Substitutions in a minibinder against the transthyretin-related protein HiuH

The starting design is a 65-residue minibinder that lays two helices across strands and adjoining loops of its target, a transthyretin-related family protein (HiuH) from Commensalibacter.

Target sequence: MTVIQIINQLSVDEFIRQFENVFEHSPWVAQAIVNYRPFASVEQMVNIMGDIVQQADIEKKLVLIRSHPELGYDKIRLTTESQNEQNRAKLRNLTNQERKKLIELNEAYKNKFNFPFVVCVTNHNNYTAIIHALRTRLQSSSEQEIDTAINEIIQIASYRVQNVILNLESNFQLSLSTHILDLVSGSPAPNVKIVLYYNEIIIFEGKTNHDGRCNLSNLTDPLKPGSYQFAFYIADYFKKQNYPTTNPPFLDIIRVDFGLAKGKGHYHVPLLVSPYGFSTYRGS

Starting design: GDEEELIEDLRQIVIKIPRLAEWIREELEESGELSKEEIEEMLSIIGRSMAPIMLTTLVERRKMR

The predicted pose of the binder on its target:
């Protein structure tokens, strides 16, 4: 299922909850577009959001702009969310002279336009770029600057949508992991052979690592909803640990049938095991 | 003797349970889906399941002597 298919299938309330914060304190944008579903793509959805904001009356535009935090005088706090942590780090380490200049221009901006300076830091990722944008935009008329600020806000929202998309994909993309704890040693069980079946077909063969862990979603094609089976080769493991057992061993291969349900995200299925008993559960 | 060895084996089980529980607690906390109270209840249930398995394993080991 693609992310746009996921978005199109959300309840009205959940759609709004997911997207209500892509425009600062302005859930009315998400409310306005929820009935435009189904969207053909994420790009189309973002374009519709932008159109709704651009076509809003001047009072809604001003409320949206004023909802952004002001640039901080003691610490440079940009009012935009950056999708690049490195860019945010560069802007936090300004000299005192640089900080004074930003404060001076920001105050001039606020005095002229009576709203905060809003900039998308992806396109303005250093001191020089921000100063240039401030100086250039200070020369605009109020009508021109409202348009410019709105375009910056739409660009910020597009990056916030990408973060929502990543979170939705993570929550709906199935993944699977396991962790084996050896109840004899009281420690994780390394080098246990694991086989994973989907509908009786092997989709993974491997061994637990030094910490007794195996994450299966990173090693296979995307997991599908359906019926699965683990096979844990524990008799071979305990033999290698030199644990005395009967011949044949009481437990040889532990097989556990389980299901992965659509839209349930990550499954963690640990095994607590000795040669004579085991417990498993969804540990998530 | 046999009695002393059994007492030591039982002591090892008592020592191992909290160590195993620590790993299990970490995993239950990783999801962020469970409250602190739910995590403690699950640890109690899982811990109670470990003890019979460990004791049964000890009994079977002693039968092999």

Binder helix 1 runs from the target's Val184–Gly186 segment past Leu181 and His179 to the target's C-terminus. Helix 2 covers target Leu183 and Leu272 and reaches the loops bearing Tyr276 and Tyr243. All structures and outcomes here are computed predictions, not laboratory measurements. Each candidate is compared with the baseline, the best design up to that point.

1. L28F registers a large drop in predicted affinity. Binder Leu28, in helix 1, rests against target Gly283, whereas the phenylalanine variant cannot be placed reliably. Contact with glycine means a close approach to the backbone, which may leave no room for a rigid ring.

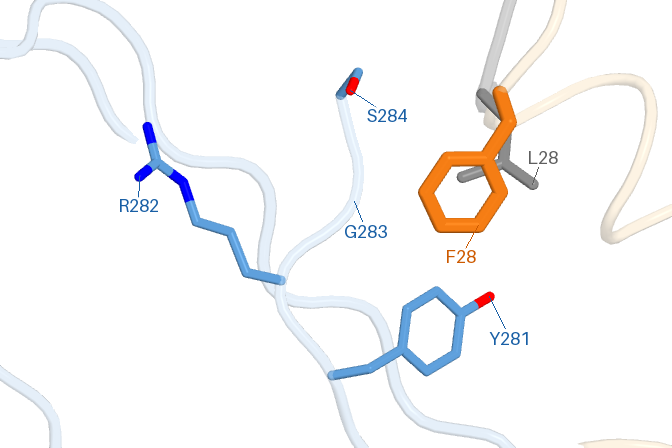
L28F is shown near target Gly283 and Ser284, with the old side chain gray, the new one orange and target residues blue. Only one of the repeated predictions is pictured each time, with dashes for its possible hydrogen bonds; some don't hold up in repeat predictions, and the text doesn't count them.

2. Swapping in I53V is predicted to give a much weaker binder. Ile53 of binder helix 2 nestles against target Leu183, Gly277 and Phe278; with valine, the binding geometry is uncertain. Valine keeps the branching but is one carbon shorter, suggesting that this patch needs isoleucine's full reach.

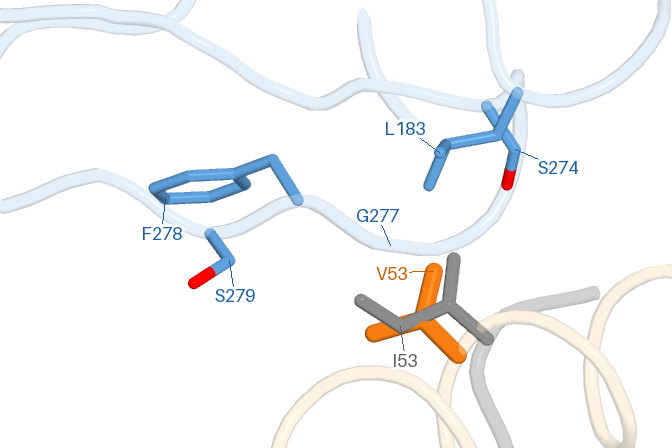
I53V is shown with target Leu183, Gly277 and Phe278.

3. The R61F variant, built from the baseline, is modelled as by far the weaker binder. Binder Arg61 lies against target Tyr243, and no dependable arrangement emerges for its replacement. Arginine can lay its flexible chain along a ring while keeping its charge solvated, a fit that phenylalanine may be unable to copy.

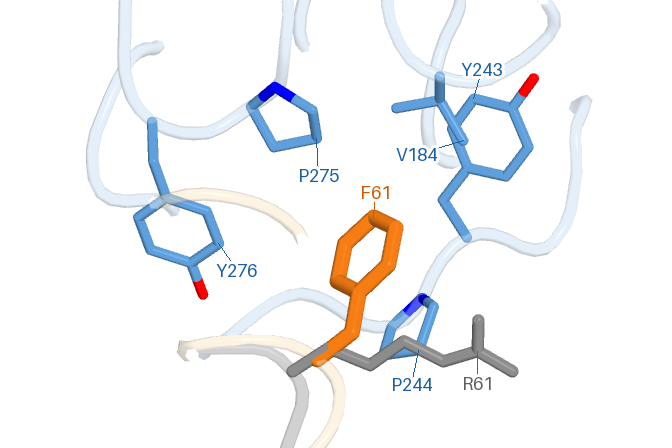
R61F is shown with target Tyr243, Pro244 and Tyr276.

4. The predicted grip of the M64I variant neither tightens nor loosens appreciably. Near the binder's C-terminus, Met64 touches target Pro244 and Thr245, while isoleucine shifts to Thr245 and Thr246. One loop contact apparently compensates for the other, and the baseline keeps methionine.

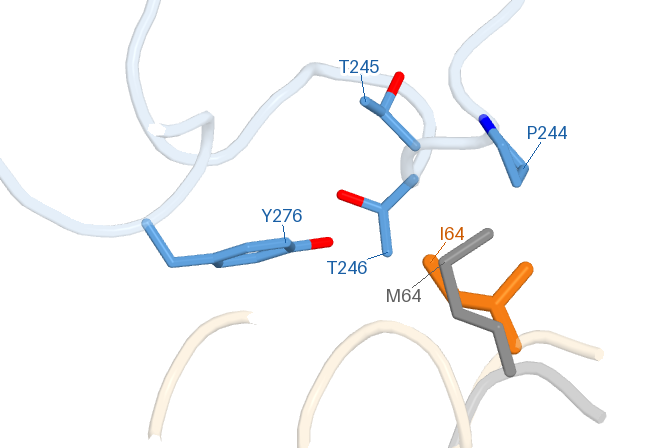
M64I is shown with target Pro244, Thr245 and Thr246.

5. For E60D, computed affinity is sharply down. Binder Glu60 leans on target Tyr276, but the aspartate variant has no well-defined placement. Since the charge is unchanged, the likely cause is shorter reach or aspartate's poorer fit to a helix.

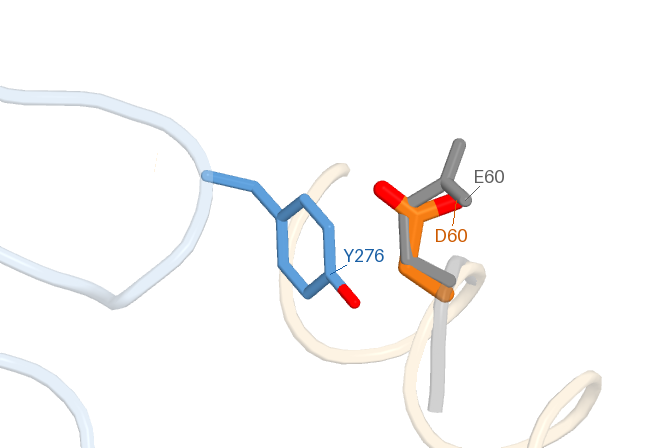
E60D is shown beside target Tyr276.

6. Introducing S31L is expected to weaken binding greatly. Binder Ser31 meets the target's last residue, Ser284, and leucine leaves the modelled complex in doubt. A bulky hydrophobic group may be hard to accommodate beside this polar chain end.

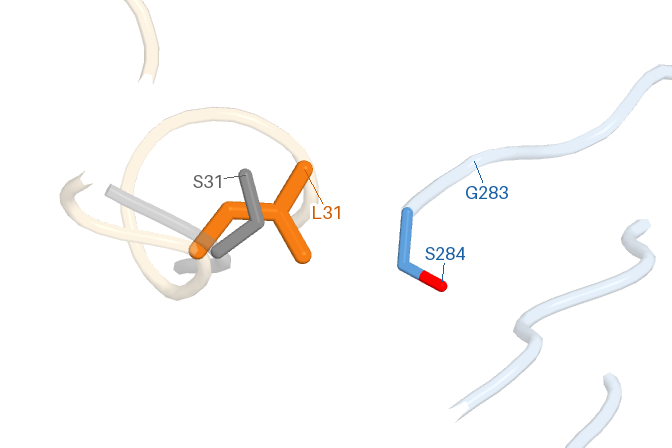
S31L is shown with target Gly283 and Ser284.

7. Made from the baseline, M54F is the weaker binder in prediction. Both side chains contact target Leu183, but the surrounding interface shifts. Binder Lys16 and Thr56 gain packing against target Val184 and Tyr276, respectively, and binder Ser49 gains a hydrogen bond to target Ser279. Meanwhile, binder Ile24 parts from target Leu181, and binder Met50 from target Leu183. The loss of central hydrophobic packing plausibly outweighs the gains.

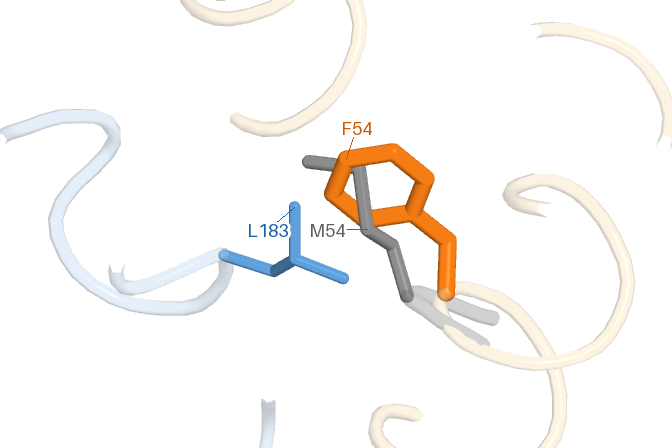
M54F is shown beside target Leu183.

8. With K16Q, the modelled grip loosens. Binder Lys16 hydrogen-bonds to the backbone of target Val184 and lies along Ser185 and Gly186. The glutamine variant's position is unresolved, but a shorter, neutral donor may engage that backbone less well.

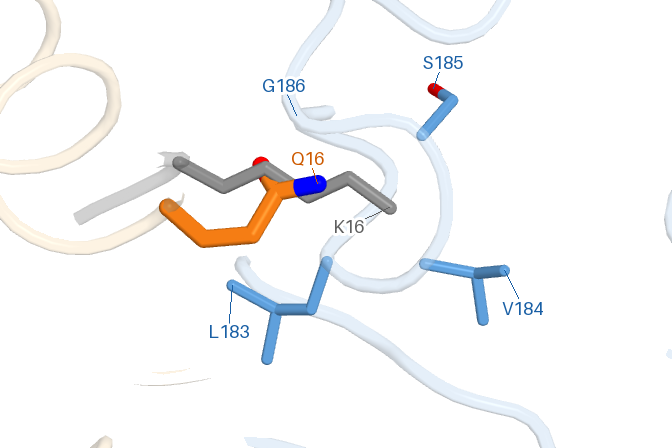
K16Q is shown with target Val184, Ser185 and Gly186.

9. E27Q registers a fall in predicted affinity. Binder Glu27 hydrogen-bonds to target His179 and His268 and forms a salt bridge with Arg213. Glutamine yields no trustworthy structure for comparison. It has nearly the same shape but cannot form the salt bridge, which points to a role for the negative charge.

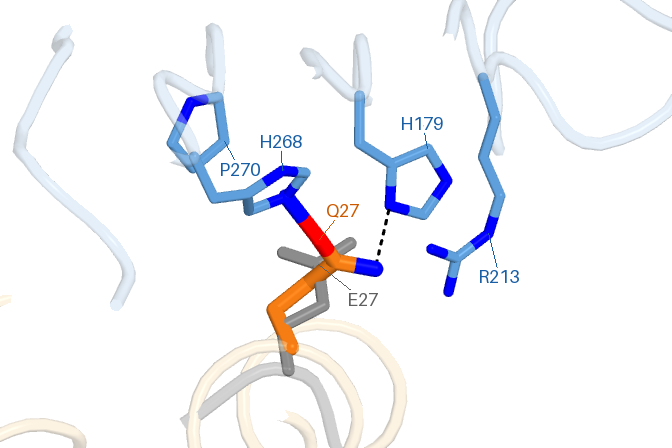
E27Q is shown with target His179, Arg213 and His268.

10. Swapping in T57L leaves a binder predicted to be far weaker. Binder Thr57 hydrogen-bonds to target Ser274 and sits against Tyr276; how the leucine variant would sit is unclear. Leucine removes the hydroxyl and adds bulk, and either could be responsible.

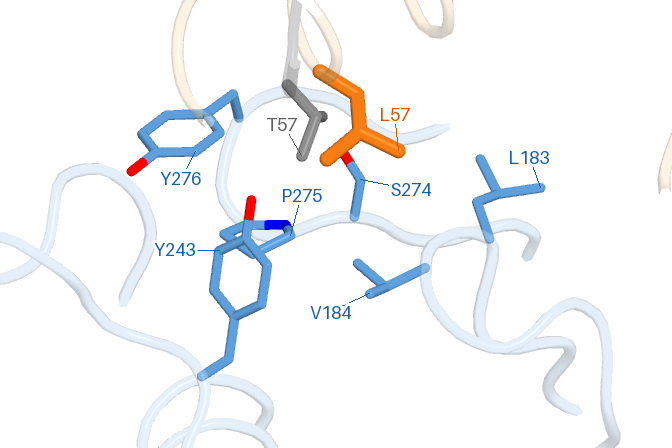
T57L is shown with target Ser274 and Tyr276.

11. The R61I variant is computed to bind more weakly than the baseline. Isoleucine trades arginine's contact with target Tyr243 for one with Pro244, and binder Met64 additionally reaches target Thr246. The penalty is milder than for R61F, but both results suggest that a long, flexible, charged residue suits this site better than a hydrophobic one.

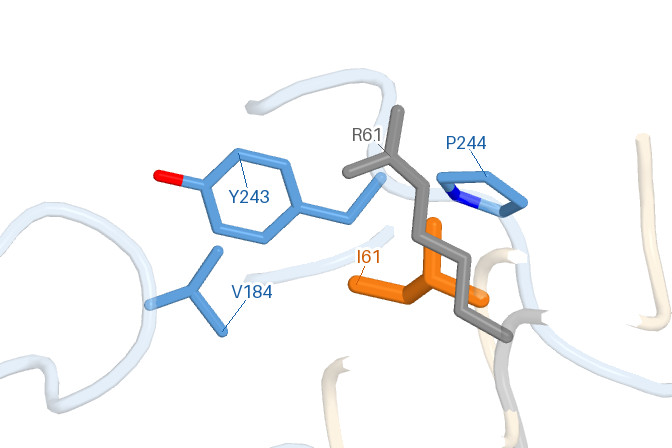
R61I is shown with target Val184, Tyr243 and Pro244.

12. The predicted grip of the W23I variant tightens greatly. In binder helix 1, Trp23 contacts target His179, Leu181 and Pro188. Isoleucine keeps the Leu181 and Pro188 contacts but gives up His179, and binder Ser31 loses touch with target Ser284. A compact aliphatic group may fit this strand surface better than the broad indole, although the contacts alone do not explain the gain. W23I enters the baseline.

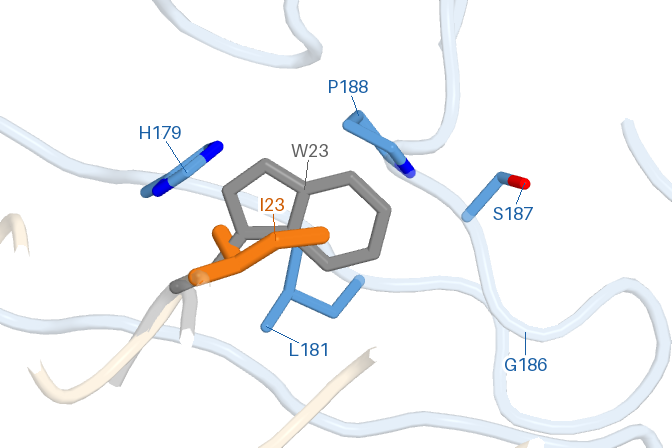
W23I is shown with target His179, Leu181 and Pro188.

13. For P52S, added to W23I, computed affinity is up. Neither proline nor serine at this binder position makes a persistent target contact, though binder Ser31 regains target Ser284. Proline lacks the backbone amide hydrogen needed for helical hydrogen bonding, so its removal may help indirectly by relieving strain in helix 2. The baseline becomes W23I/P52S.

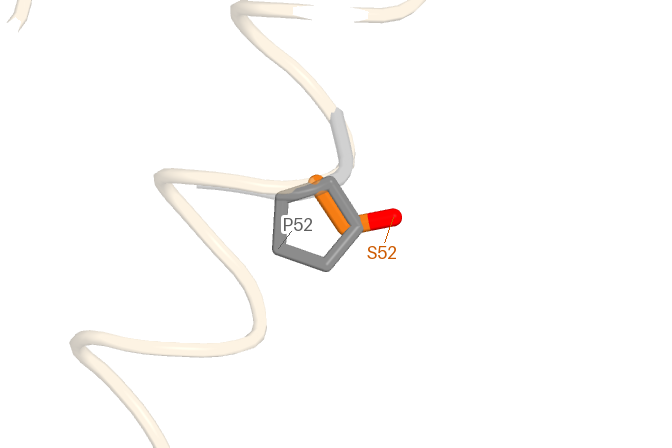
P52S is shown with no target residue near enough to draw.

14. Introducing I24T is expected to weaken binding relative to this baseline. Binder Ile24 sits against target Leu181 and Leu272, whereas threonine only grazes Leu181 and Tyr281. Binder Met50 also loses target Leu183. The smaller, polar side chain probably leaves the hydrophobic center underfilled, and Ile24 is retained.

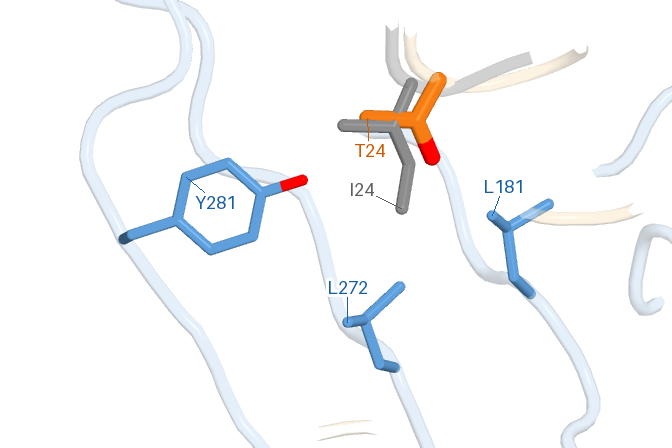
I24T is shown with target Leu181, Leu272 and Tyr281.

The best design overall is W23I/P52S, which has a confidently modelled interface and is predicted to bind far better than the starting design.

Final design: GDEEELIEDLRQIVIKIPRLAEIIREELEESGELSKEEIEEMLSIIGRSMASIMLTTLVERRKMR

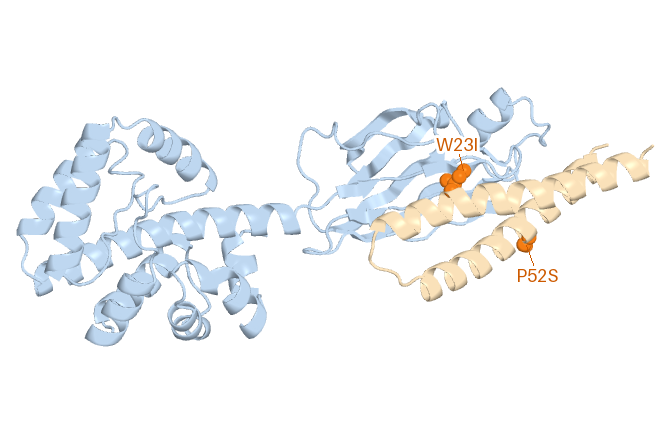
The final complex is shown with the target pale blue, the binder pale orange and the side chains of binder Ile23 and Ser52 as orange spheres.

The predictions favor an aliphatic center on the binder: Leu20, Ile23 and Ile24 over target Leu181, and Met50, Ile53 and Met54 over target Leu183. Around it, they favor polar anchors. Binder Lys16 and the unvaried Arg19 hydrogen-bond to the target's Val184–Gly186 backbone, acidic binder Glu27 meets target His179, His268 and Arg213, and binder Thr57 pairs with target Ser274. Long, charged side chains are preferred at binder positions 60 and 61, beside the target's tyrosines, as are leucine at 28, a small residue at 31 and serine over proline at 52. Position 64 accepts methionine or isoleucine. The predictions disfavor aromatic bulk at binder positions 23, 28, 54 and 61, shorter side chains at 24, 53 and 60, loss of charge at 16, 27 and 61, and leucine in place of the small hydroxyl residues at 31 and 57.